Side-chain edits in a minibinder against a YbgC/FadM family acyl-CoA thioesterase

Target, a thioesterase from Gammaproteobacteria: MFRSSHRVYYEHTDSGGVVYHSNYLNFMERCRCDWLEAIGHDVVSLEQNHQLQWVVKQADVIFHAPARLFDELTVSCEVLHVGKVKLEVQQAVYNGAELLCSARIKLATLNSTSFKLTAMPKALIEAMRKGEMGDEM

Starting binder, 89 residues: GDDDDDDDDVTFTLTVTFESLDGSASVSSSSLILTSSELKKKNGKKKQSLFIEKAESLSKDVPRAFKPKKKGSPYRVTYELDFDDDDDN

Predicted starting complex, target first:
Amino acid sequence: MFRSSHRVYYEHTDSGGVVYHSNYLNFMERCRCDWLEAIGHDVVSLEQNHQLQWVVKQADVIFHAPARLFDELTVSCEVLHVGKVKLEVQQAVYNGAELLCSARIKLATLNSTSFKLTAMPKALIEAMRKGEMGDEM
Amino acid sequence: GDDDDDDDDVTFTLTVTFESLDGSASVSSSSLILTSSELKKKNGKKKQSLFIEKAESLSKDVPRAFKPKKKGSPYRVTYELDFDDDDDN
Repeated sequence: MFRSSHRVYYEHTDSGGVVYHSNYLNFMERCRCDWLEAIGHDVVSLEQNHQLQWVVKQADVIFHAPARLFDELTVSCEVLHVGKVKLEVQQAVYNGAELLCSARIKLATLNSTSFKLTAMPKALIEAMRKGEMGDEM
Repeated sequence: GDDDDDDDDVTFTLTVTFESLDGSASVSSSSLILTSSELKKKNGKKKQSLFIEKAESLSKDVPRAFKPKKKGSPYRVTYELDFDDDDDN
């Protein structure tokens, strides 16, 4: 399971001092970007070399408790399924041991020019599936 | 016709559904339409950011009808992007 860290700053909070709903999505997206780098790929190279971009096809998000200014958040990303044009992940946002937000997210890959579904490169699919298993030697 | 490659926008319908998990508020759903031309113009570098921006726009007014009356009352938000990927003529 991949994890990334995010600190809450003023730009993330509303007038009541809590993180605005959309910023949980932003933190989860950054975690996915960091995960791609950890498995040997990245969003910029995929777009430049394969004209591939990601969209959230579906996200089912449960907000349990608020994050606040200067909280140190941990975001997790667990791969549930890798297809040719889709990726399904389970993500969560924690403050210490406290679960703040959980999400099941289905992503799709589109051609960056036509915006039609396009297959991921085989090497990327293989890397994602190896990262999903995590503990293999 | 057959020669619509200049005007071929892919349309996306973004639907955001809000649900209070303690039953304190009714289910609420809102939708908007996005086109590939809008995505190219506004956010050519960060297409994912535009989707998040539009999802945020739909959710800005949740607070009154949907905000939990107590802290710690969980709520569910479902985002669904529907698009026509079945155009092969």

The site centred on a target strand. The binder's third strand paired with it, forming backbone hydrogen bonds from Tyr75, Val77, Tyr79 and Leu81 to target Phe63, Val61, Ala59 and Lys57, respectively. Nonpolar binder side chains covered a patch formed by target Val55, Leu110, Phe115 and Leu117, while the binder's second helix reached target Ser22, Asn26 and Glu29.

All structures and changes in binding described here were computed, not measured. Each trial edited the best design so far, called the parent.

1. R76S/D82H left predicted binding about the same. On the binder's third strand, Arg76 had formed a salt bridge with target Asp60 and lain against Ile62, whereas serine only grazed the target. Binder position 82 made little contact before or after. The salt bridge therefore seemed dispensable, and the starting design remained the parent.

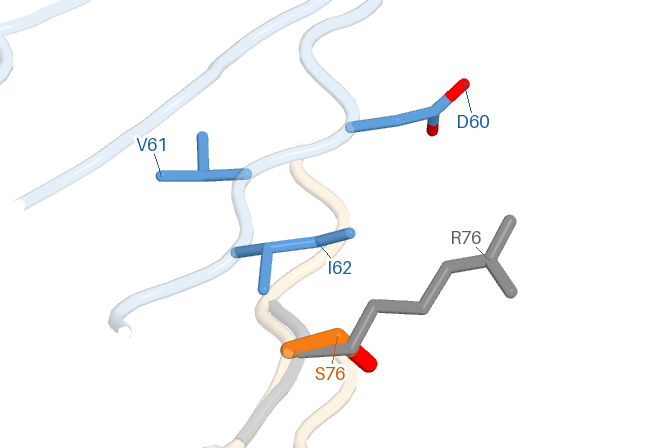
R76S beside target Asp60, Val61 and Ile62, with the old side chain gray, the new one orange and target residues blue. In every panel, a dashed line is a polar contact in that particular model; some don't hold up in repeat predictions, and the text doesn't count them.

2. Q48L/L81Y underperformed in silico and was discarded. Leucine at position 48, in the binder's second helix, lost the contact with target Glu29. On the pairing strand, Tyr81 kept the bond between its backbone and that of target Lys57 but lost target Val55. An aromatic ring may have fitted less well there than leucine, although neither edit was tested alone.

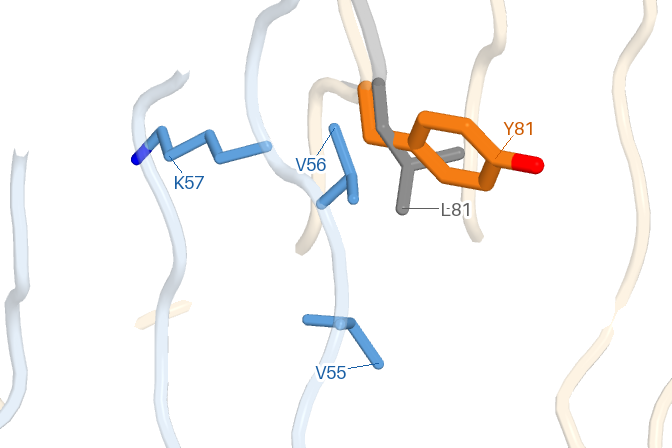
L81Y with target Val55, Val56 and Lys57.

3. I52Q had no clear predicted effect, and the parent stood. In the binder's second helix, isoleucine had touched target Asn26 and Glu29, and glutamine retained only Glu29. These polar neighbours apparently did not require a hydrophobic partner.

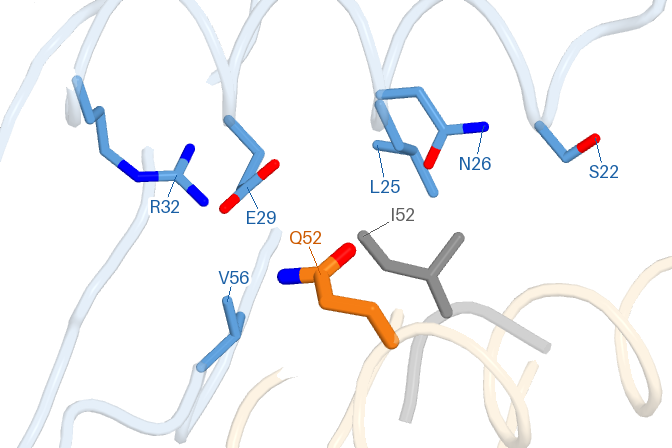
I52Q among target residues including Leu25, Asn26 and Glu29.

4. With V10Q/K60R, the design was about as likely to bind, by the model, and was not kept. Binder loop residue Val10 had rested on target Phe115, which glutamine merely brushed. In the second helix, Arg60 gave up lysine's already marginal contact with target Tyr20.

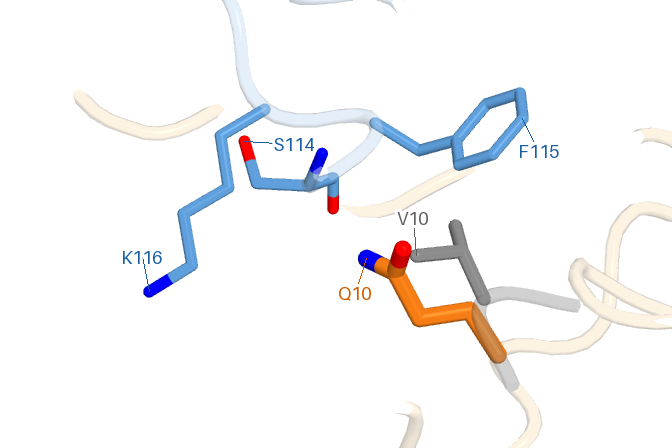
V10Q near target Ser114, Phe115 and Lys116.

5. S73F/V77L outperformed the parent in silico and replaced it. Binder loop residue Ser73 had scarcely reached target Phe63, but phenylalanine spread across target Phe63, His64, Ala65 and Pro66. On the pairing strand, Leu77 preserved valine's backbone bond to target Val61 and its contact with target Phe63. Greater burial of nonpolar surface could explain the gain, but the credit belonged to the pair.

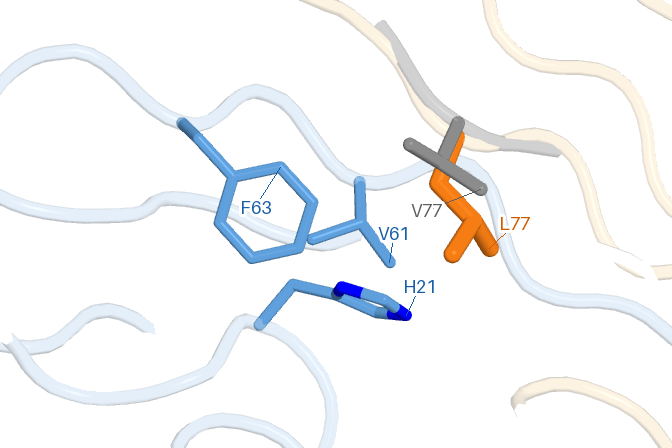
V77L with target His21, Val61 and Phe63.

6. Q48R/A65E made little difference to predicted binding and was set aside. Both positions lay in the binder's second helix. Gln48 touched the target only faintly in this parent, and arginine found no lasting partner. Position 65 had none before or after.

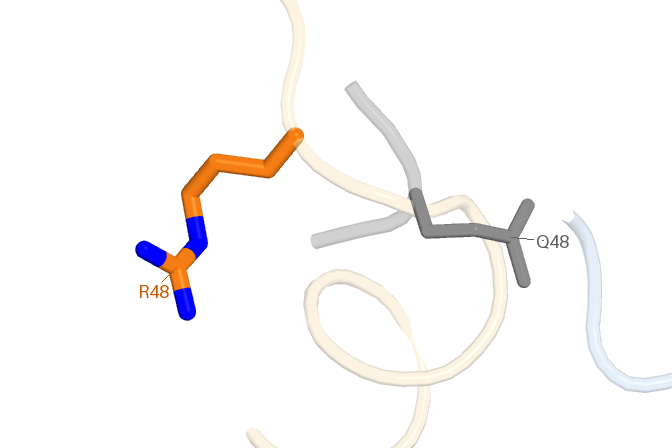
Q48R, with the old binder laid onto the new pose and no target residue close enough to draw.

7. For K47L, the predicted effect was positive, and the edit was carried forward. Binder Lys47, at the start of the second helix, had no stable target contact in this parent. Leucine settled against target Gln53, Val55 and Phe115 and made a backbone hydrogen bond to Gln53, while binder Gln48 gained a hydrogen bond to the backbone of target Val56. An aliphatic side chain probably suited this largely nonpolar patch better than a charged one.

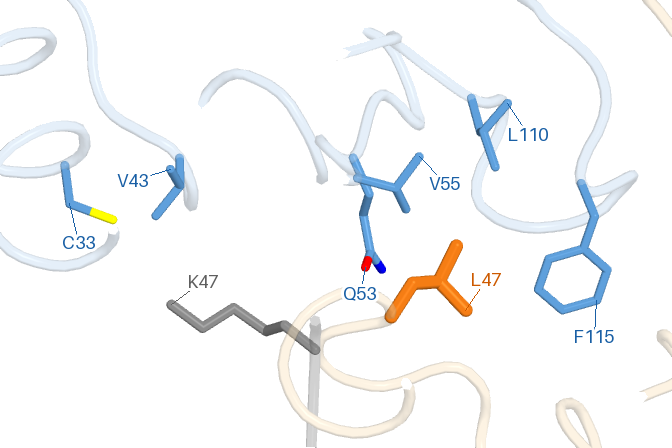
K47L among target residues including Gln53, Val55, Leu110 and Phe115.

8. V10Q, this time alone, performed on a par with the parent in silico and was not adopted. Valine's contacts with target Phe115 and Lys116 became glancing ones, suggesting that this binder loop position contributed little.

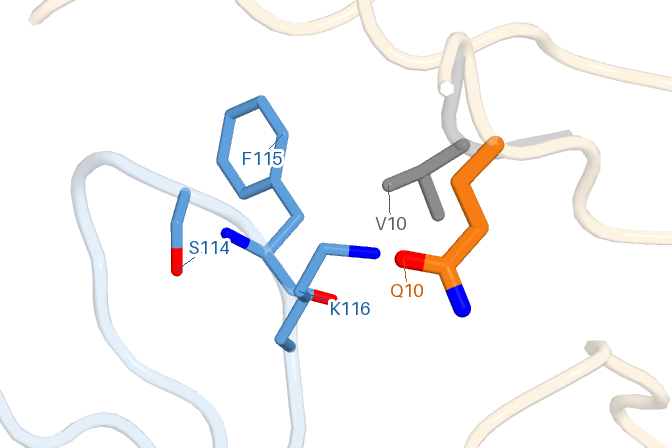
V10Q beside target Ser114, Phe115 and Lys116.

9. After F73H/Y75F, predicted binding was essentially unchanged, and the parent stayed. Binder Phe75 retained tyrosine's backbone bond and packing with target Phe63, so the hydroxyl appeared unnecessary. Binder His73 lost most of phenylalanine's contact with the target stretch from Phe63 to Pro66. The contacts did not explain why this was tolerated.

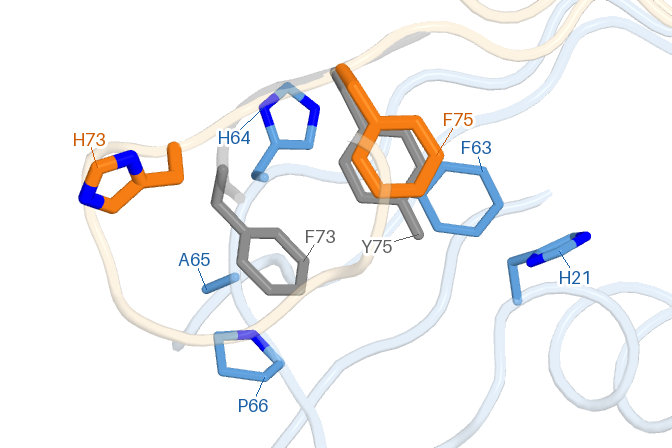
Y75F and F73H with target His21, Phe63, His64, Ala65 and Pro66.

10. E56Y/L81W made the design less likely to bind, by the model, and was dropped. In the binder's second helix, Tyr56 lost glutamate's contact with target Ser22. Binder Trp81 stayed paired with target Lys57 and added a hydrogen bond to the Val56 backbone, but lost target Val55. The echo of trial 2 suggested that position 81 accommodated large rings poorly, though a second edit again clouded the cause.

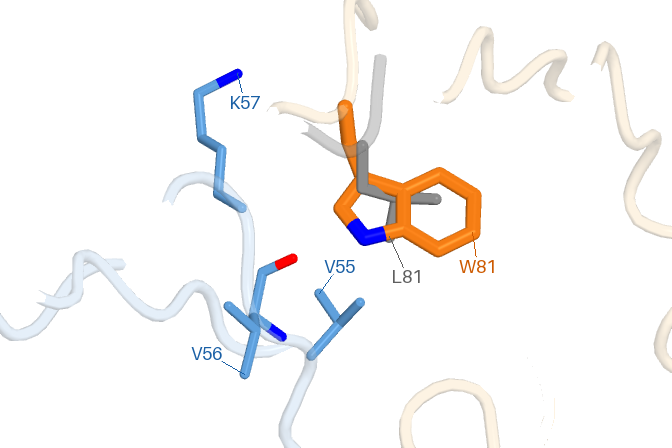
L81W with target Val55, Val56 and Lys57.

11. The predicted effect of E56F/F73Y was neutral, and neither edit was retained. Where binder Glu56 had met only target Ser22, phenylalanine also reached target His21, Leu25 and Phe63. Binder Tyr73, however, made only faint contacts, and binder Leu47 and Gln48 lost the hydrogen bonds gained in trial 7. Gains and losses may have cancelled.

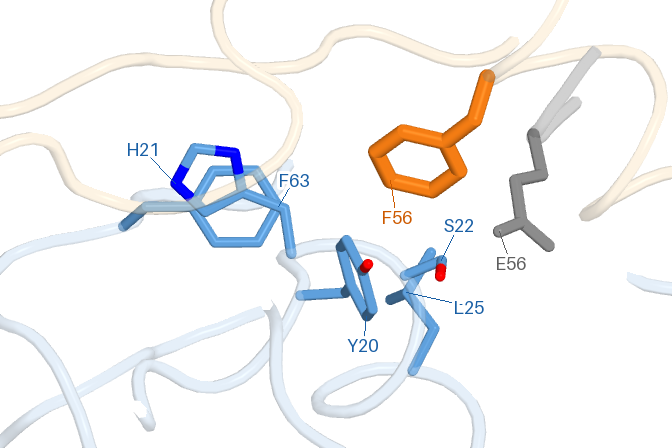
E56F among target Tyr20, His21, Ser22, Leu25 and Phe63.

12. D2Y roughly matched the parent in silico and was left behind. Neither aspartate nor tyrosine, in the binder's N-terminal loop, engaged the target consistently.

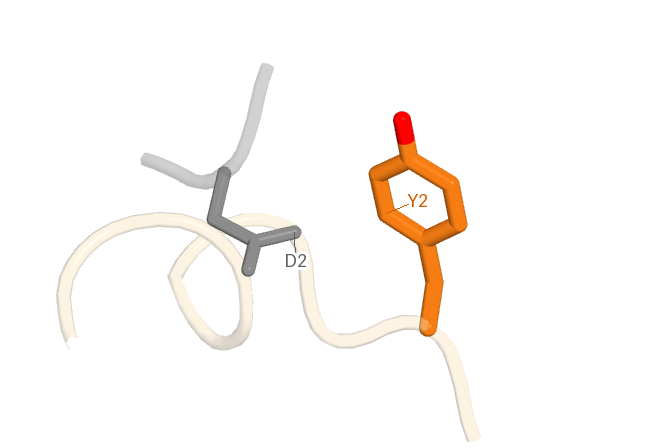
D2Y, with the old binder overlaid on the new pose and no target residue near enough to show.

13. With R76I/F83A, predicted binding was far weaker, so the parent was kept. Binder Ile76 could not form arginine's salt bridge with target Asp60. In the loop after the pairing strand, Ala83 lost phenylalanine's contacts with target Leu110 and Leu117. Binder Phe73 also slipped off target Phe63 and His64. Since trial 1 had tolerated loss of the salt bridge, the damage may have come from isoleucine itself or from disturbing both ends of the strand together.

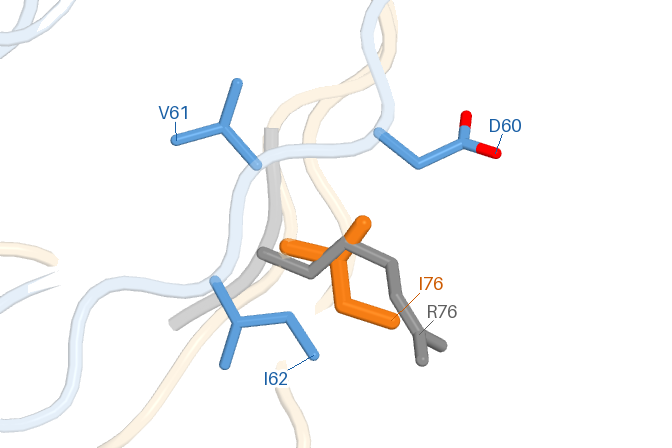
R76I near target Asp60, Val61 and Ile62.

14. F73V/L77V produced no appreciable change in predicted binding and was not taken up. Binder Val73 lost contact with the target, and Val77 kept its backbone bond to target Val61 without leucine's packing. New contacts elsewhere, including a salt bridge from binder Lys46 to target Glu47, may have compensated. The side chains introduced in trial 5 thus appeared replaceable in this parent.

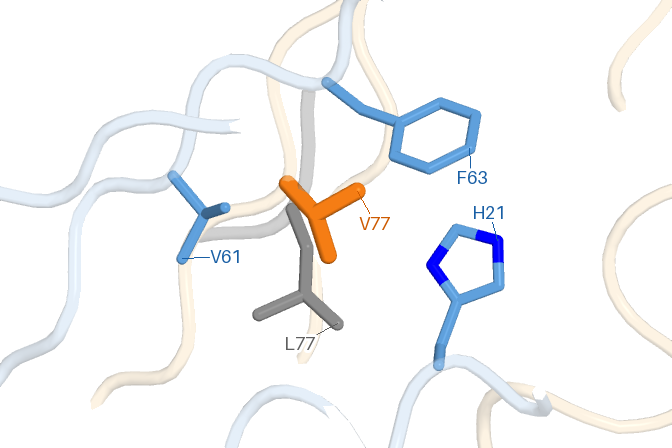
L77V with target His21, Val61 and Phe63.

15. E56Q was neutral in silico, leaving the parent in place. Glutamine touched target Ser22 as glutamate had, so the charge at binder position 56 seemed unimportant.

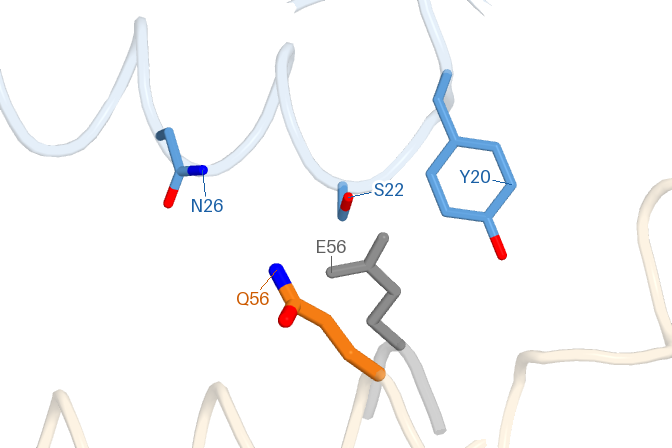
E56Q beside target Tyr20, Ser22 and Asn26.

16. I52L/F83G left the design about as likely to bind, by the model, and was not carried forward. Binder Leu52 kept target Leu25 but lost Asn26, and Gly83 gave up target Leu110 and Leu117. Tolerance of glycine argued against loss of the binder's Phe83 ring as the sole cause of the decline in trial 13.

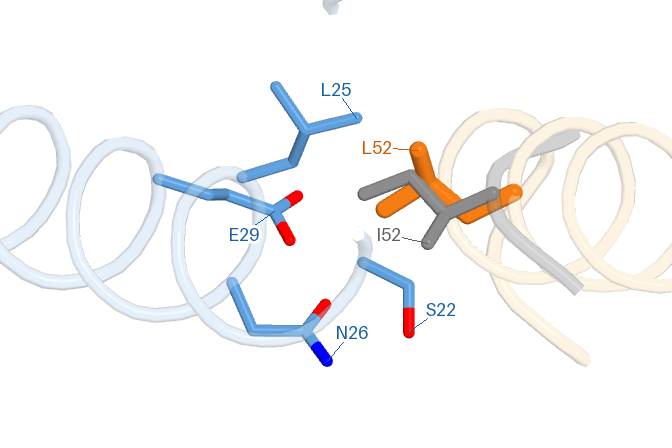
I52L with target Ser22, Leu25, Asn26 and Glu29.

17. E19S/P63F gave stronger predicted binding and became the parent. Position 19, on the binder's first strand, had no lasting target contact as either residue. Binder Pro63, in the second helix, had none either, but phenylalanine there lay against target Tyr20 and His21. Contact between aromatic rings was a plausible cause, as was removing a proline from a helix, although a contribution from E19S could not be excluded.

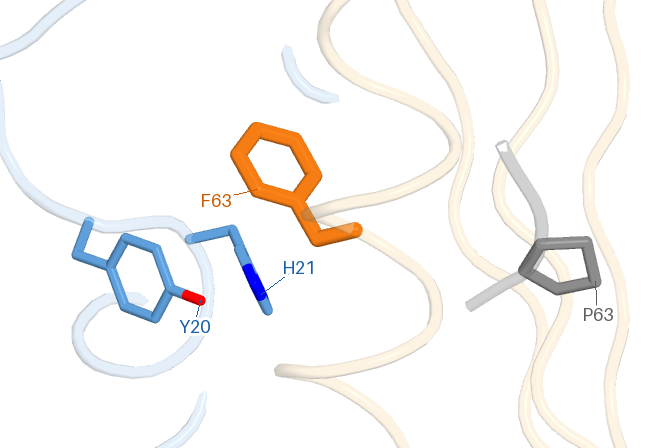
P63F beside target Tyr20 and His21, with the old binder laid onto the new pose.

The best design came from trial 17. It carried E19S/K47L/P63F/S73F/V77L and far outperformed the starting design in silico, with a confidently predicted interface.

Final binder: GDDDDDDDDVTFTLTVTFSSLDGSASVSSSSLILTSSELKKKNGKKLQSLFIEKAESLSKDVFRAFKPKKKGFPYRLTYELDFDDDDDN

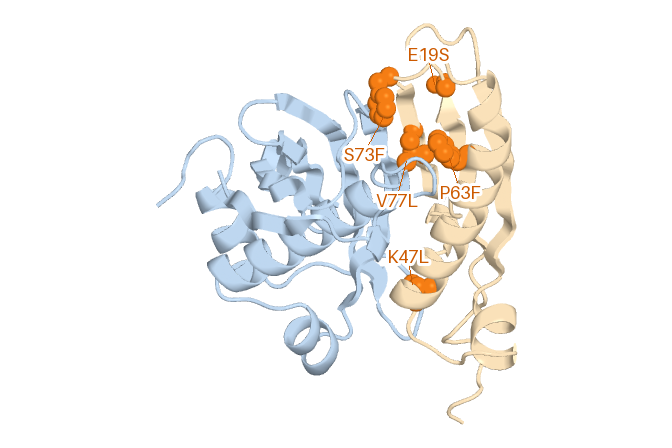
The final complex, with the target pale blue, the binder pale orange and side chains that differ from the start as orange spheres.

Overall, the predictions favored a binder that paired its backbone, at positions 75, 77, 79 and 81, with the target strand from Lys57 to Phe63 and covered the nonpolar surface near both ends. At one end, the clearest preference was for leucine over lysine at binder position 47, which joined binder Phe12 and Leu39 around target Phe115. At the other, the predictions favored binder Phe63 against target Tyr20 and His21, and binder Phe73 and Leu77 around target Phe63. These came from paired edits, and the latter two could be replaced without clear cost.

The predictions also favored keeping leucine at binder position 81, beside target Val55. The changes to avoid were large aromatic residues there, on the evidence of paired edits, and the combination R76I/F83A. Charges at binder positions 56 and 76 appeared to matter less to predicted binding than well-placed nonpolar side chains.